The site on PriL, the large subunit of DNA primase from Thermoplasma acidophilum, poses a mixed chemical problem. Its helices and loops place aspartates and arginines beside aromatic and aliphatic side chains, so a binder must cover greasy surface while leaving the charges with water or a partner. The binder here is a nanobody. All structures and changes in binding are computed rather than measured, reflecting a model's judgment of each variant's interface.

Target sequence: MILPDRKQILDRELIRRIADTTISGSGHSDGLSEYASIRKAAFAFVESAVLGDQAYSPIENAELAFIVWILAALDENIITARTIIKARDTVEKQLRLVEHYEDLEEFGSRLGIEISVFGEQIGKDHLYRIGVADFATYASRVTGSKYRLSNQIVREGYVYVDEDVMAKVLREAFVSFMFDTLDQIRKEDAIETIKSVLDDLEKIRESYRKAHNVRMIAGKGDASMFPPCMKEIIKNLESGVNVSHMGRLALASFLHKAGYSEDEIVPYFRNAPDFDENITRYQIKHISGEISGTEYTPPKCETMRSNHLCYMDDDPLCHREWMKHPLTYYEVKRRNRKIR

Starting nanobody: QLQLQESGPGLVKPSETLSLTCTVSGGSISSGAQYWGWIRQPPGKGLEWIGHIYHLGKTRYKPSLENRVTISVDTSKNQFSLKLSSVTAADTAVYYCAREHYMIMFDSRGQGTLVTVSS

The two are predicted to dock like this:
């Protein structure tokens, strides 16, 4: 289980030992093989995040510490964001699996959040309480009316919540902890500290480039072939309904990979309540890699589901076991149309 | 509701330093997971990202501007600022401050302020 520990993460001497340990053929469960195992798991975690692998990958504090130094040395915004999101989702899952309430309170304490398990039930399944200030700070990052303060039971400076709301608040606090901790590590210091594994860092960059140099799909302008998730986002934008940040990112990156130009993507956002054409064009340039040098890929179906953006209903193609990506849906639909 | 407001001189002489401040209200600049950025739009051109800062001080700048740009933060005033040195007429633009969600996308910005570089 991850228990945030900034002092361990910032322990440069520990990180250097993990980086410098040899992967000799004499690896055992003794102390020398432990550092090699930590390093291997940390790189595997970052690579899985880069490739968009949504499988649950349990890690512990030592692996997390080394991951942070990998991210600091790479200094790639998209790799950092994807890895922290995967760590966020890992933490959320472990929080839902905790059987000892003291571990939840310890987790909150290490993040500086006032949270406790409340022995007196207030409302249905509302076993947890969070300080109002902490709730207001972190719940604001979670999409959905369920997470608005106005929809909560509030008493004497506390918000009383169920397990779902508790896990979402704590995961967002963990994201802040990760960015705060990463900010304290200079790139130059990270490169020097883990210099013995710089070749492995370049493998991560190459894996990202290969995975996200997906060829643009020819034959744009056929919205009837879009997956239900993208159609629903488009419908909401056309209706002036607010669409989450993740939903907008998903649509823009999907349209870009589907071969839509900036001029063709912008109109999809025109009815958004906060639409600004210049900001929208800048964001599309960023997604396309024109500004960052790295193209964004739309989220996989599992990520769309976890963000409440999946609208597959009874669509037969979405229910195939092998259907895992909105772009795969679009490609399959286009191939079938060409046969017709 | 988060609001961002640019302030600073609207006229700057060539070779001097352009200086702007963004005041954030309706939210805390210290909340984490958010980056605080500057963008600009020269007349008749598209938006150009200048750089951003994290509330703990780490900055990133557009490489072509890196040698002239300083972005700083004052968490006690809930403000962050831009300094652009050695300005020329090419630096005439509408300057915007903005919040960057998870380093990736702007989700809020100010009204913008025109800065003219002229003798």

Numbering is sequential along each chain and follows no antibody scheme.

## Trial 1: positions 54 and 105

The replacements are Tyr54 to Lys in CDR2 and Met105 to Tyr in CDR3. Tyr54 lies against target Phe179, Asp180 and Asp183 and hydrogen-bonds to Asp180, while Met105 meets target His245, Leu249 and Gln283. Carrying both, the binder is predicted to bind worse than the running best, the starting design. No reliable pose emerges, so neither replacement can be singled out.

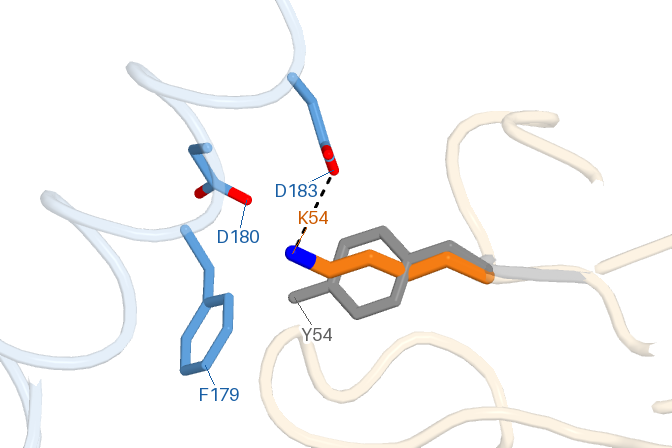
Tyr54 to Lys with target Phe179, Asp180 and Asp183, the old binder overlaid on the new pose, with the old side chain gray, the new one orange and target residues blue. Only one of the repeated predictions is pictured each time, with dashes for its possible hydrogen bonds; a bond that most other predictions lack is treated as absent in the text.

## Trial 2: positions 31, 54 and 102

This trial combines Ser31 to Lys, Tyr54 to Lys and Tyr102 to Arg. Ser31's backbone hydrogen-bonds to target Arg141 and Ser176, Tyr54 sits as before, and Tyr102 contacts target Ile85, Val175 and Glu172. The predicted binding verdict: worsened. The binder's placement is uncertain, but flexible cations may be poor substitutes for rings that cover nonpolar surface.

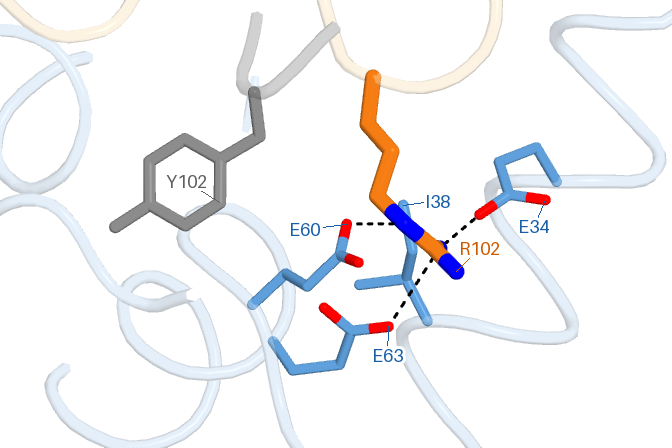
Tyr102 to Arg, overlaid in the new pose, with target Glu34, Ile38, Glu60 and Glu63.

## Trial 3: positions 34, 56 and 105

The replacements are Gln34 to Tyr, Leu56 to Ser and Met105 to Trp. Gln34 in CDR1 grazes target Arg141, Leu56 in CDR2 rests on target Asp180 and Asp183, and Met105 meets the patch around target Leu249. The computed binding outlook is likely positive, and this becomes the running best.

Ser56 hydrogen-bonds to target Asp183, and a hydroxyl plausibly suits that acidic surface better than leucine does. Tyr34 still only grazes the target, Trp105 finds no consistent partner, and Ser31 loses its backbone bonds. The credit belongs to the set.

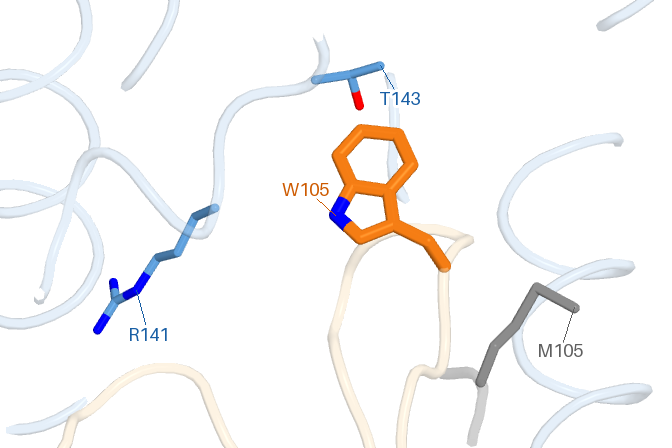
Met105 to Trp, overlaid in the new pose, with target Arg141 and Thr143.

## Trial 4: positions 34, 54 and 105

Tyr54 to Asp accompanies two reversions, Tyr34 to Gln and Trp105 to Met. Of the old residues, only Tyr54 makes substantial contact, around target Asp180. The complex is predicted to bind far less tightly than the running best. It has no dependable pose. Since the starting design accommodates Gln34 and Met105, a reasonable suspect is repulsion between Asp54 and target Asp180 and Asp183.

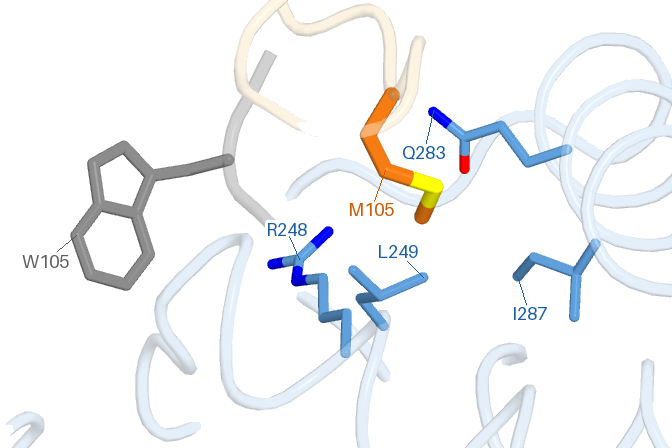
Trp105 to Met, overlaid in the new pose, with target Arg248, Leu249, Gln283 and Ile287.

## Trial 5: positions 54 and 56

Tyr54 to His and Ser56 to Asn alter residues that hydrogen-bond to target Asp180 and Asp183, respectively. The modelled effect on binding is strongly negative. No trustworthy pose is available to explain it. Both new side chains can form hydrogen bonds, which suggests that shape and reach matter as well as polarity.

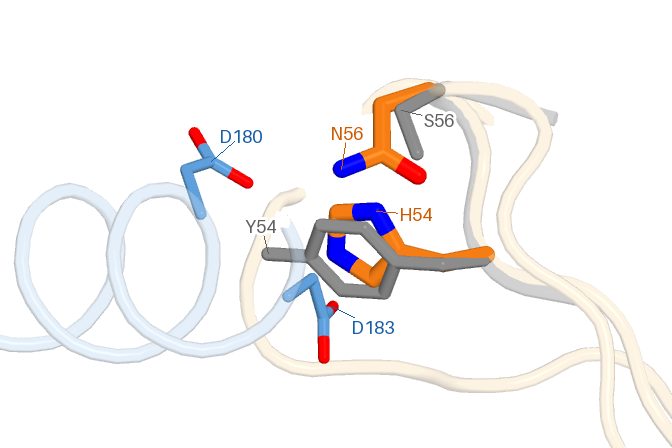
Tyr54 to His and Ser56 to Asn, overlaid in the new pose, with target Asp180 and Asp183.

## Trial 6: positions 34 and 54

Tyr34 to Gln and Tyr54 to Ala remove one ring that brushes target Arg141 and another that covers target Phe179, Asp180 and Asp183. Carrying these, the binder is expected to bind about like the running best, which stays in place.

The pose shifts, and Ala54 only skims target Asp183. Binder Tyr35 now hydrogen-bonds to that aspartate, and Gly32's backbone switches from target Arg141 to Asp180, although binder His55 loses its bond there. The rearrangement may compensate for the missing ring, so the earlier setbacks could owe more to what replaces Tyr54 than to its removal.

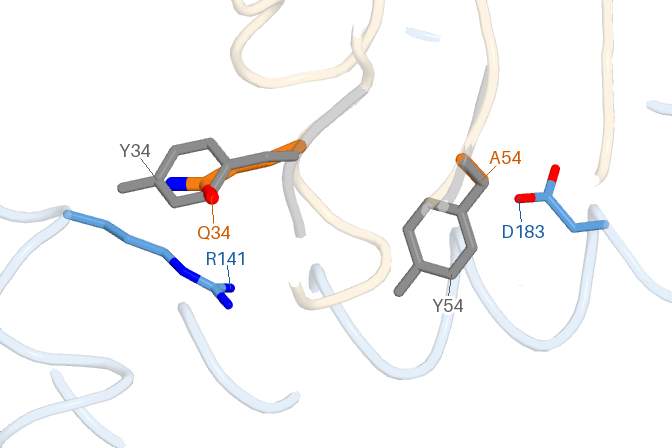
Tyr54 to Ala and Tyr34 to Gln, overlaid in the new pose, with target Arg141 and Asp183.

## Trial 7: positions 33 and 58

The replacements are Ala33 to Gly in CDR1 and Lys58 to Arg in CDR2. Ala33 touches target Phe179, and Lys58 lies along target Asp183. The predicted outlook is likely positive, and both join the running best.

In a shifted pose, Gly33 has little contact with target Phe179. Arg58 hydrogen-bonds to the backbone of target Asp183 and lies against target Arg186 despite their like charges. Its broad guanidinium group may supply the gain, though glycine's flexibility could also help.

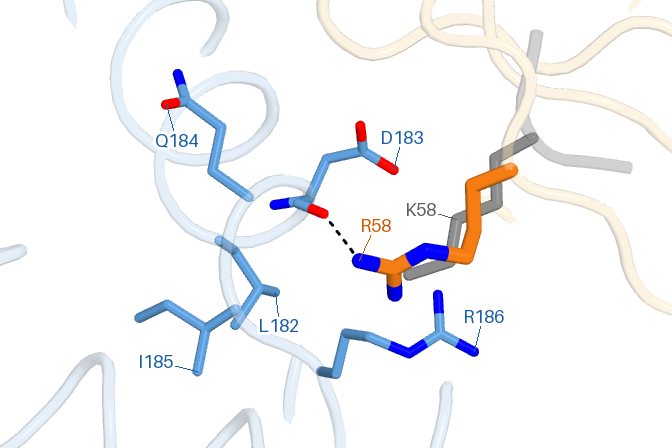
Lys58 to Arg with target Leu182 through Arg186.

## Trial 8: positions 54 and 58

Tyr54 to Lys is paired with Arg58 to Lys. Tyr54 hydrogen-bonds to target Asp180, and Arg58 spans target Asp183 and Arg186. The computed verdict on binding: greatly worsened. Like every variant with Lys54, this one lacks a reliable pose, suggesting that nearby target acids are not enough to make a cation fit there.

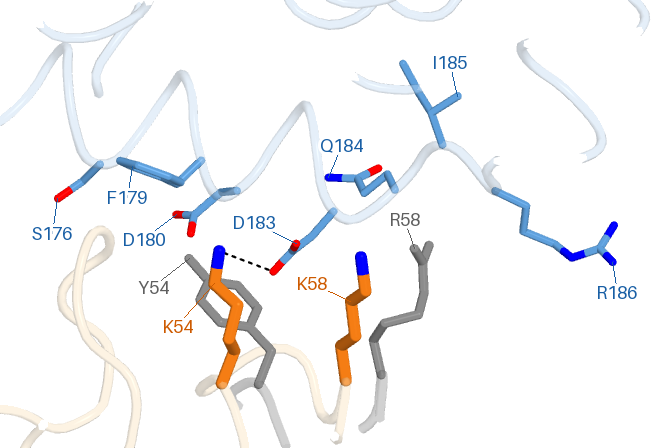
Tyr54 to Lys and Arg58 to Lys with target Phe179, Asp180, Asp183 and Arg186.

## Trial 9: positions 105 and 107

CDR3 receives Trp105 to Leu and Asp107 to Asn. In the running best, Trp105 now nestles against target His245, Arg248, Gln283 and Ile287, while Asp107 scarcely reaches target Gln283. The complex is modelled to bind about as tightly as the running best, and neither replacement is kept.

The binder moves, with Leu105 meeting target Asn242, Pro273 and Asp274 and Asn107 lacking a steady partner. New framework contacts with target His308 and Asp313 may help offset the lost tryptophan packing.

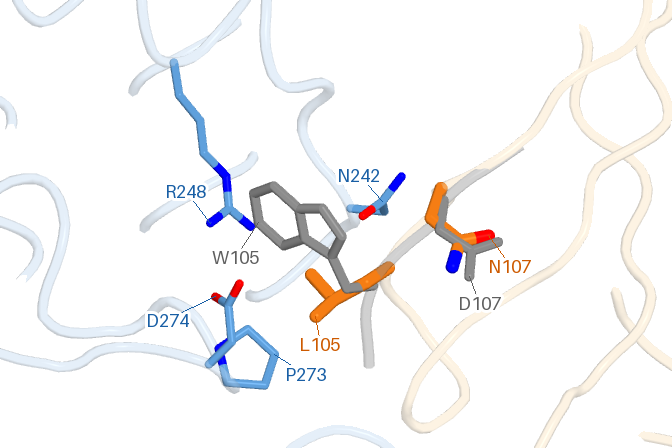
Trp105 to Leu and Asp107 to Asn, overlaid in the new pose, with target Asn242, Arg248, Pro273 and Asp274.

## Trial 10: positions 33 and 58

Gly33 to Ser and Arg58 to Lys change a faint contact with target Phe179 and a fuller one with target Asp183 and Arg186. The predicted effect on binding is negative.

The pose shifts, and Ser33 hydrogen-bonds to target Arg141 and Ser176, while binder Gly32 loses its bond to the latter. Lys58 bonds to the backbone of target Ile185 but leaves target Arg186. The new bonds apparently do not repay what is lost, though either replacement could be responsible.

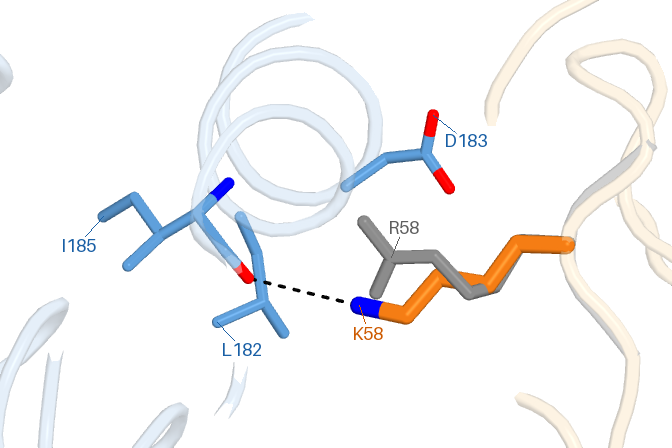
Arg58 to Lys, overlaid in the new pose, with target Leu182, Asp183 and Ile185.

## Trial 11: positions 101 and 104

The replacements are His101 to Thr and Ile104 to Gly, both in CDR3. His101 lightly touches target His245, and Ile104 rests on target Tyr296. Carrying the pair, the binder is predicted to bind far better than the running best, and takes its place.

The pose shifts, bringing Thr101 against target His245, while Gly104 just brushes target His286. Binder Tyr102 gains target Ala81, and binder Met103 trades target Asn77 and Phe179 for Ala81 and Leu249. The smaller residues probably let the loop seat its large neighbours on nonpolar surface, but their separate roles are untested.

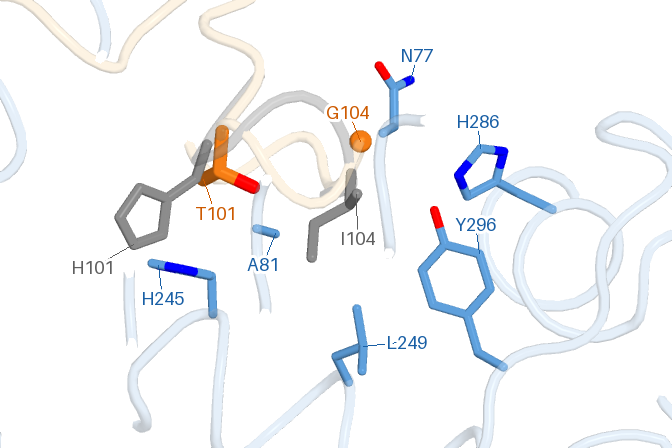
Ile104 to Gly and His101 to Thr with target Ala81, His245, Leu249, His286 and Tyr296.

## Trial 12: positions 58 and 106

This trial makes Arg58 to Gln and Phe106 to Val. Arg58 by now forms a salt bridge with target Asp183, and Phe106 lies against target Ile279, Tyr282 and Gln283. The modelled binding outlook is likely negative.

Gln58 keeps a bond to the backbone of target Asp183 but cannot pair with its charge. Val106 keeps its backbone bond to target Gln283 without the ring's packing. Either loss could account for the decline.

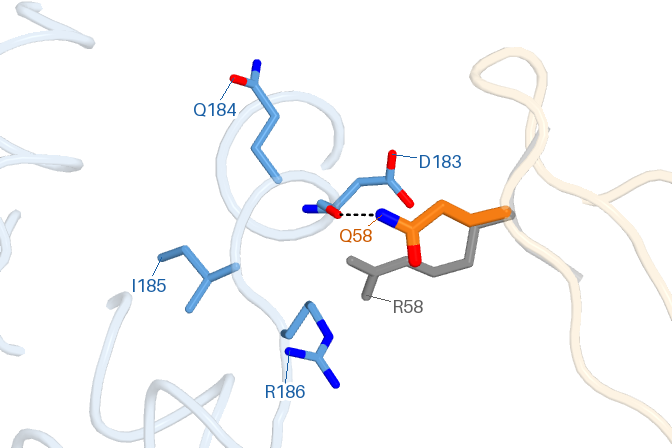
Arg58 to Gln with target Asp183 through Arg186.

## Trial 13: positions 32, 102 and 106

The replacements are Gly32 to Tyr, Tyr102 to Ile and Phe106 to Tyr. Gly32's backbone bonds to target Arg141 and Ser176, Tyr102 covers target Ala81, Ile85, Val175 and Phe179, and Phe106 adjoins target Tyr282. The complex is expected to bind far less tightly than the running best. With the pose unresolved, crowding at position 32, lost packing at 102 and a buried hydroxyl at 106 all remain guesses.

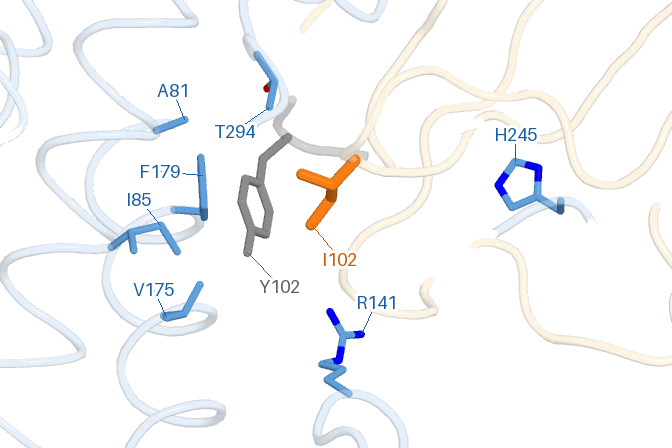
Tyr102 to Ile with target Ala81, Ile85, Val175 and Phe179.

## Trial 14: position 60

Arg60 to Asn changes the CDR2 residue that forms a salt bridge with target Asp75. The computed effect on binding is negative. Asn60 has no lasting contact, and several contacts elsewhere rearrange. This replacement stands alone, and the simplest inference is that a short, neutral amide cannot stand in for the charge pair.

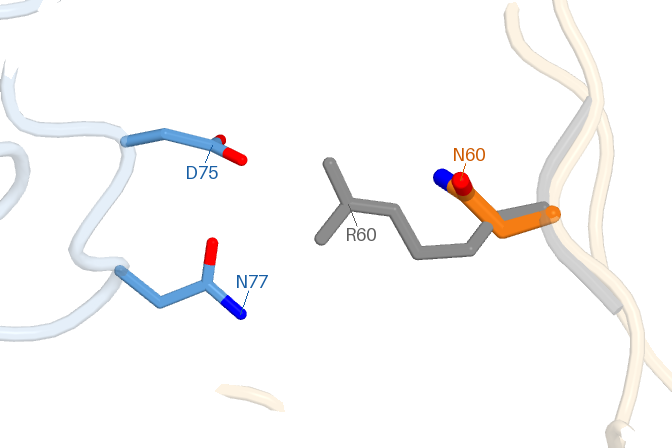
Arg60 to Asn with target Asp75 and Asn77.

## The overall best and what the site favors

The trial 11 design is the overall best, predicted to bind far better than the start, with a confidently modelled interface. It carries Ala33 to Gly, Gln34 to Tyr, Leu56 to Ser, Lys58 to Arg, His101 to Thr, Ile104 to Gly and Met105 to Trp.

Final nanobody: QLQLQESGPGLVKPSETLSLTCTVSGGSISSGGYYWGWIRQPPGKGLEWIGHIYHSGRTRYKPSLENRVTISVDTSKNQFSLKLSSVTAADTAVYYCARETYMGWFDSRGQGTLVTVSS

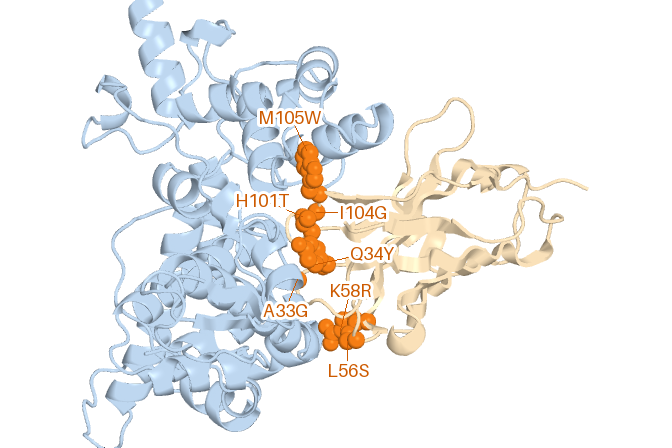
The final complex, target pale blue and binder pale orange, with side chains that differ from the start as orange spheres.

The predictions favor a polar CDR2 against the target's acids: Tyr54 and His55 at target Asp180, Ser56 and Arg58 at target Asp183, and Arg60 at target Asp75. In CDR1, Gly32 offers its backbone to target Arg141 and Ser176.

In CDR3 they favor small residues at 101 and 104 among large hydrophobic ones. Tyr102 and Met103 cover the surface around target Ala81, Trp105 reaches target Leu249, Ala252 and Phe269, and Phe106 joins framework Leu47 and Trp49 on target Tyr282. Framework Arg109 pairs with target Asp276.

The predictions disfavor giving up Arg60 for asparagine. With less certainty, because the replacements come in groups, they disfavor Lys, Asp or His at binder position 54 (where Ala is tolerated), bulk at 32, and replacing Arg58, Tyr102 or Phe106.